# A nanobody against a Suppressor of fused-like protein

Our target is a Suppressor of fused-like domain-containing protein from Pseudomonadota.

Target sequence: MGAKTWMLAILEADAREVLAARPMLDRDAAARLAAELFPHEAQQALGDADLSSTNPPDEYLHIGCFPGVSIVAAIDFALDRPSELPPHFLQVAGSRTVVLHAMHSVVDWFAFAVWRDGKLERSLSLAPDNGIVENIGPPMAFELPFWNGEHPAVDPEDDDEDEPPYPFPFHPLELGEAALSEFFGYQLEGIFDATLLDPETVPLARYERIK

Starting nanobody, numbered sequentially along the chain: EVQLLESGGGLVQAGDSLRLSCAASGRSFFLFWMGWFRQAPGKEREFVAAIIWGIGKTYYADSVKGRFTISRDNAKNTVYLQMNSLKPEDTAIYYCAAKNLEYDEEDFDWEVFKYWGQGTQVTVSS

Predicted structure:
Amino acid sequence: MGAKTWMLAILEADAREVLAARPMLDRDAAARLAAELFPHEAQQALGDADLSSTNPPDEYLHIGCFPGVSIVAAIDFALDRPSELPPHFLQVAGSRTVVLHAMHSVVDWFAFAVWRDGKLERSLSLAPDNGIVENIGPPMAFELPFWNGEHPAVDPEDDDEDEPPYPFPFHPLELGEAALSEFFGYQLEGIFDATLLDPETVPLARYERIK
Amino acid sequence: EVQLLESGGGLVQAGDSLRLSCAASGRSFFLFWMGWFRQAPGKEREFVAAIIWGIGKTYYADSVKGRFTISRDNAKNTVYLQMNSLKPEDTAIYYCAAKNLEYDEEDFDWEVFKYWGQGTQVTVSS
């Protein structure tokens, strides 16, 4: 079941605060945003998904629109280099803050990026077999304990000398979970934390993509 | 728009080698399965080989294991199928195909692959 995400958030407000308040899903706004982001497709509304499901396969699109917070999950955001996000998505966002979050447990890959006022401020993408694929801008504060080795990928007591050393001072998916907590106030996997939102309580509109 | 374009097919003698190429374009394929399938006359498409682009892990049908090698070149955005020790039963149209790497699925049924090339003919005479 390992953790997977491919989502883009378009923000005018603090998503942690908005999502924790259990806001009502604005379905009309979600449908309009779907059409704006993917103007060469049609979208057929289905039953709802929720915020724990931000890794839809290519046939589907999950969108949540809330006061000042829009979350869009689509395979299109599974980008190994977040700086290569098609400009159309940034044009739709305008001056709003944009956060990309993507991770994939099969390849142990995590990527995220932040644009403010249309300008890329941070992009990180890494996987153990590929190294650091992209690293633009200074690390954000939530990243620093990981880069400082406070979350080692291999427990020092269990280190197996017969294996190559892990290439990062942390596991990419652990940083990926920390990024979900930082930007959105939830996690998909990890040690239970009652201060975090249960993502299953936040509905996302689900669409079939007709290309 | 995702596009896959095969090349390198032809007529060869049994025991010969050929290398097929699949030029991929339209997006990053880091998180994709890339594969080769083949279709002989009167038969369904059958799986030949696959690779997870991002980590380079490969899979082969039993009928080609040890004779065929799938690989990819990131700089050229191209997938290859090196075919050695060719046999007449390898005669087929060879297709390049792609699907998203979504779950831990080693599912190589041709019906789950979304993107396809037009195919290149390989004919092996005895």

Every structure and outcome here is a computer prediction, not a laboratory measurement.

## CDR3 and the surface around target D58

Our first trial makes L101->Y and K114->N. The effect on predicted binding is strongly negative. In the starting design, our reference, binder L101 lies against target H104 and V106, with a backbone hydrogen bond to H104, while binder K114 forms a salt bridge with target D58. The mutant cannot be placed reliably, so crowding by the tyrosine and loss of the charge pair are only possible causes.

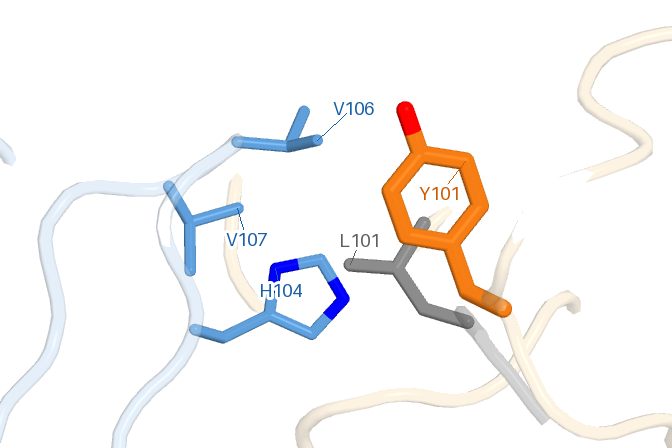
L101->Y near target H104, V106 and V107, with the old side chain gray, the new one orange and target residues blue. The close-ups each come from a single predicted structure, whose polar contacts are dashed; some don't hold up in repeat predictions, and the text doesn't count them.

Next come Y103->F and K114->V. Predicted affinity stands below that of the reference. Either ring at binder position 103 only grazes the target, while valine at 114 gives up the bridge to target D58. That bridge seems the likelier cost.

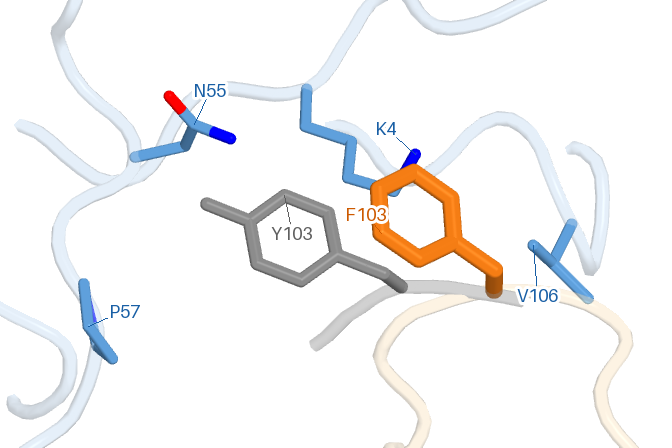
Y103->F near target K4, N55, P57 and V106.

Now we try E102->Y and F108->L. As a result, predicted affinity is gained. Binder E102 touches target P57 and hydrogen-bonds to the D58 backbone, but sits near the negative E59. Tyrosine keeps both contacts, removes the charge and reaches target W6 and I75, plausible partners for an aromatic ring. Position 108 makes no lasting contact either way, though it could contribute indirectly. Both mutations enter the reference.

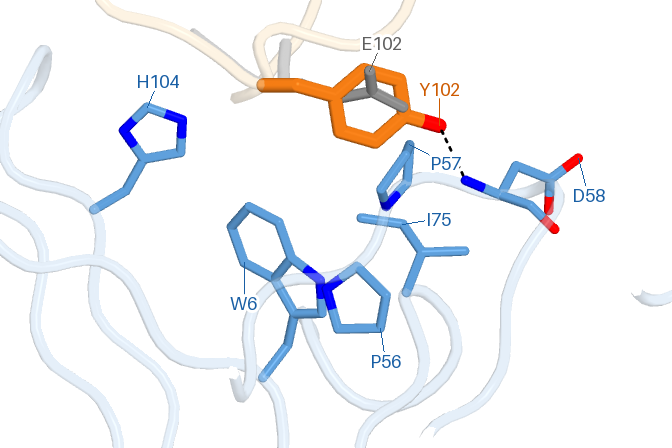
E102->Y among target W6, P56, P57, D58, I75 and H104.

The next trial pairs N100->P with Y102->D. The effect on modelled binding is negative. Proline loses a faint contact with target I75, and aspartate trades the tyrosine's contacts for a brush with target V106. The pose shifts: binder R27 finds target D58 and binder L31 finds target W6, but links to target K4, D80 and V107 break. Both acids tried at 102 suggest that this patch prefers a large, uncharged partner.

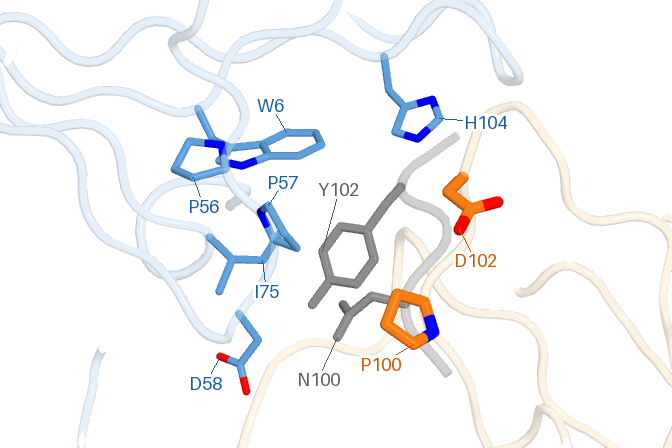
Y102->D and N100->P near target W6, P57, D58, I75 and H104.

## The loops surrounding target V106 and V107

We turn to F30->S and I55->Y. Computed affinity stands far below that of the reference. Binder F30 covers target V107, W109 and N130, and binder I55 also leans on V107. The mutant has no dependable pose. Serine may leave a hydrophobic surface uncovered, or tyrosine may be too bulky.

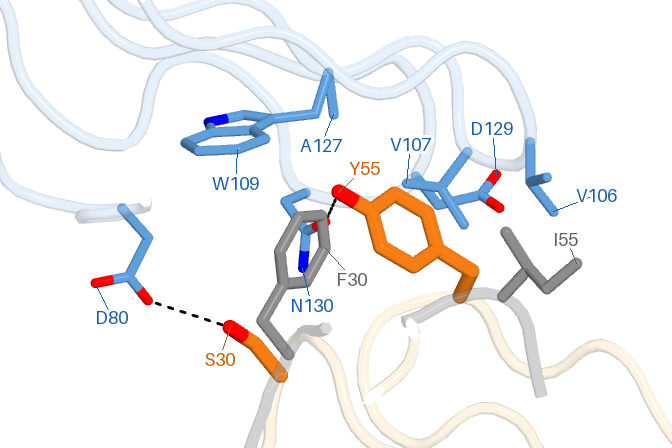
I55->Y and F30->S near target D80, V107, W109, D129 and N130.

With S28->T and L101->E, a great deal of predicted affinity is lost. In the reference, binder S28 hydrogen-bonds to target D80, and binder L101 rests on target H104 and V106. We have no trustworthy new contacts to inspect, but burying a carboxylate in the leucine's place would probably be costly.

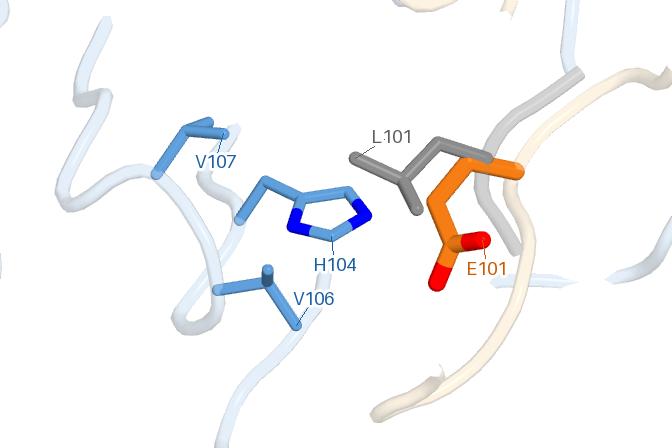
L101->E near target H104, V106 and V107.

Now Y102->D returns, together with D104->E. The effect on predicted binding is negative. Aspartate at 102 again only skims target V106. Binder D104 has a salt bridge to target K4 and a hydrogen bond to the G2 backbone, and glutamate keeps neither. Binder R27 and L31 find the same new partners as in the earlier Y102->D trial. That trial also loses the K4 bridge, so we cannot simply blame the longer acid.

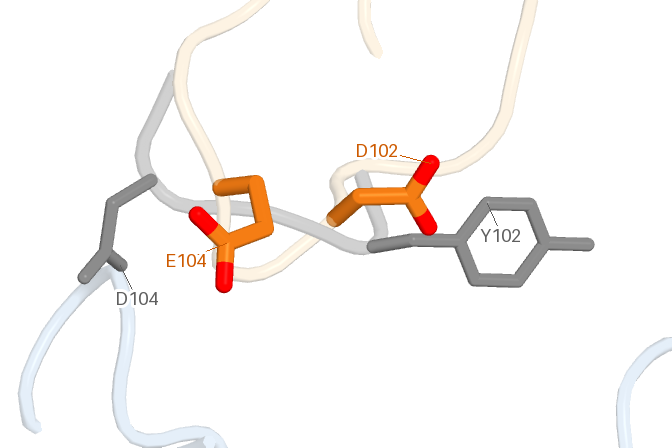
Y102->D and D104->E, with the old binder overlaid on the new pose and no target residue near enough to draw.

Take I55->A with L101->I. Expected affinity falls far below that of the reference. Yet alanine still touches target V107, and isoleucine retains the leucine's packing and backbone hydrogen bond. Binder F30 does come away from target V107, but the contacts hardly explain so large a drop.

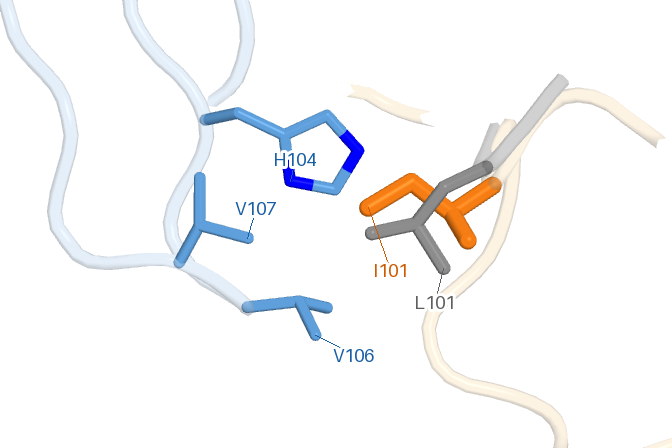
L101->I beside target H104, V106 and V107.

## CDR1 and CDR2, from target D80 to N130

Here we combine S28->T and G54->S. As a result, modelled affinity is lost. Position 28 exchanges its hydrogen bond to target D80 for packing against L79, while position 54 goes from light contact to a backbone hydrogen bond with target N130. Binder R27 and Y115 engage target D58, but R27 also nears the positive target K211. Binder F30 loses target V107, and binder D104 loses its bridge to target K4. The new bonds apparently do not repay this rearrangement.

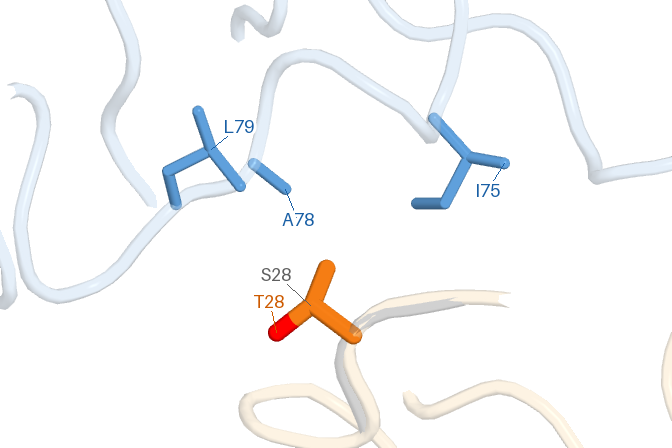
S28->T near target I75, A78 and L79, with the old binder overlaid on the new pose.

Next are L31->N and I52->L. The effect on computed binding is strongly negative. Binder L31 sits against target H104 and W109, whereas binder I52 only brushes target V106 and V107. No convincing pose emerges for the mutant. A short polar amide may be a poor partner for those rings, though the change at 52 could also disturb its loop.

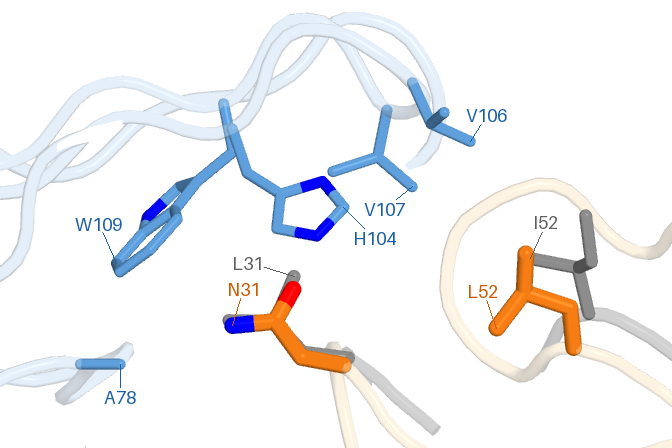
L31->N and I52->L near target A78, H104, V106, V107 and W109.

After G54->A and I55->P, predicted affinity stands far below that of the reference. Alanine, like glycine, scarcely meets the target, and proline contacts target D129 instead of V107. Binder F30 loses target V107 and N130, and binder S28 loses its hydrogen bond to target D80. Both mutations restrict the backbone, so a reshaped CDR2 may be unseating CDR1.

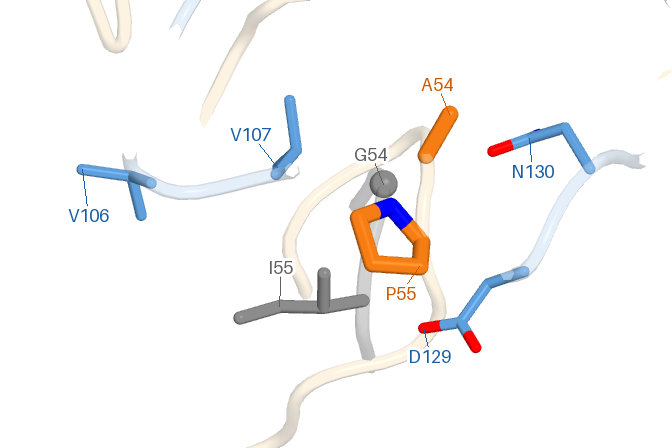
I55->P and G54->A near target V106, V107, D129 and N130.

With F30->I and L31->M, predicted affinity is gained. Isoleucine keeps target V107, W109 and N130, and adds packing and a backbone hydrogen bond with D80. Methionine keeps target H104 and exchanges W109 for W6 and I75. Nearby, binder R27 meets target L79 and the D80 backbone, while binder S28 moves its hydrogen bond from target D80 to the A78 backbone. These differently shaped hydrophobic side chains may let CDR1 settle more closely. We carry both forward.

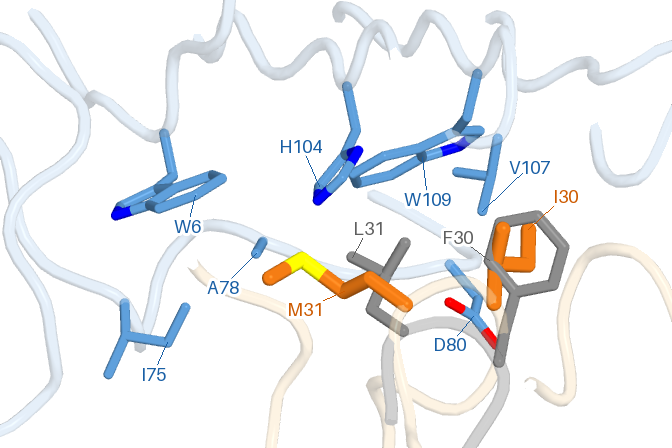
F30->I and L31->M among target W6, I75, D80, H104, V107 and W109.

Now consider S28->D and E106->P. The effect on predicted binding is positive. Aspartate leaves target A78 to lie against L79 and hydrogen-bond to the D80 backbone, despite the negative charges of target D80 and E84. Binder R27 swaps its contacts with target L79 and D80 for a salt bridge to E84, which may offset the repulsion. Neither residue at binder position 106 holds a target contact, though proline might stiffen CDR3. This pair joins the reference.

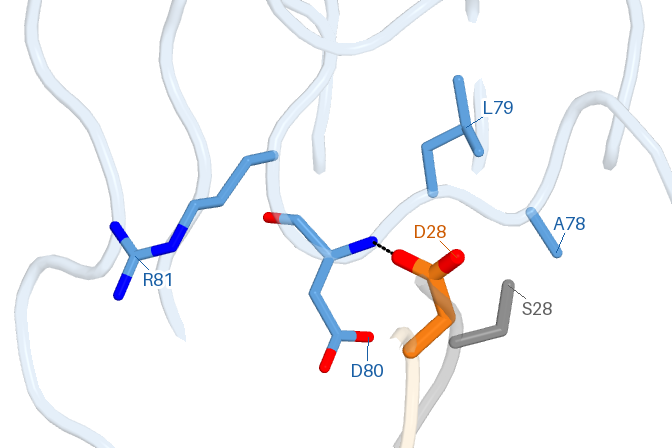
S28->D beside target A78, L79, D80 and R81.

We follow with D28->E and I55->V. Modelled affinity stands below that of the reference. Glutamate keeps the aspartate's contacts and acidic neighbours, and valine still meets target V107. The only visible loss is binder R27's packing against target E84, so the cause remains unclear.

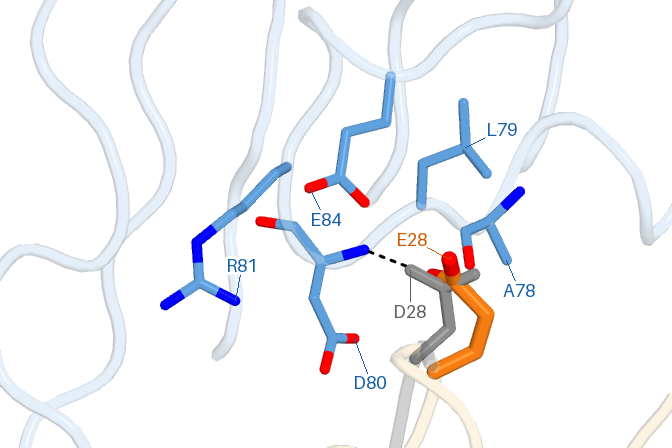
D28->E beside target A78, L79, D80, R81 and E84.

Then come W33->V and I55->N. As a result, computed affinity is gained. Asparagine preserves the contact with target V107 and adds a hydrogen bond to the V106 backbone, which isoleucine's side chain cannot make. Position 33 has no persistent target contact before or after, but removing a large ring could alter how the loops sit. Both mutations are kept.

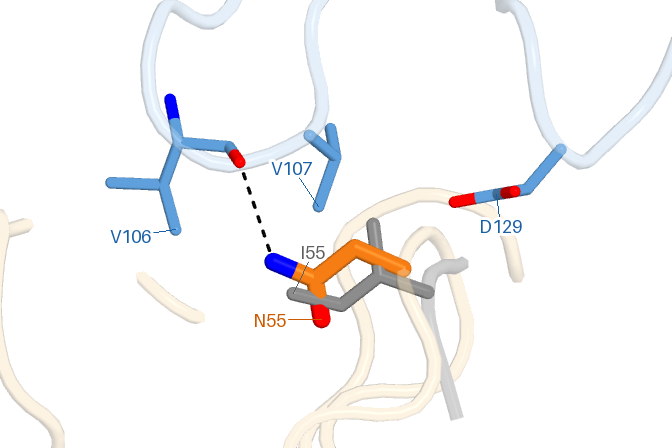
I55->N beside target V106, V107 and D129.

## The whole interface

That last design is the best overall, with far better predicted binding than the start and a confidently modelled interface. It carries S28->D, F30->I, L31->M, W33->V, I55->N, E102->Y, E106->P and F108->L.

Final sequence: EVQLLESGGGLVQAGDSLRLSCAASGRDFIMFVMGWFRQAPGKEREFVAAIIWGNGKTYYADSVKGRFTISRDNAKNTVYLQMNSLKPEDTAIYYCAAKNLYYDEPDLDWEVFKYWGQGTQVTVSS

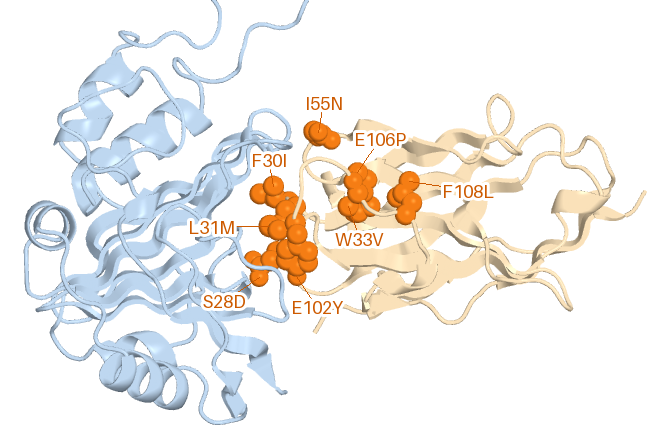
The final complex, with the target pale blue, the binder pale orange and side chains that differ from the start as orange spheres.

So what does this target want? Our mutations all come in pairs, so preferences at single positions are inferences. The predictions favor a largely hydrophobic centre: binder I30 against target V107 and W109, binder M31 and Y102 against target W6 and I75, and binder L101 against target H104 and V106.

Around that centre, they favor well-placed polar groups. Binder D28 and N55 use short side chains to reach the target backbone at D80 and V106. Binder R27, D104 and K114 pair with target E84, K4 and D58, respectively.

The predictions disfavor designs with small polar residues at binder positions 30 or 31, acids at 101 or 102, a stiffened backbone at 54 and 55, or no positive charge at 114. They also counsel care with conservative swaps: every design that replaces binder L101, even with isoleucine, is predicted to bind far less well.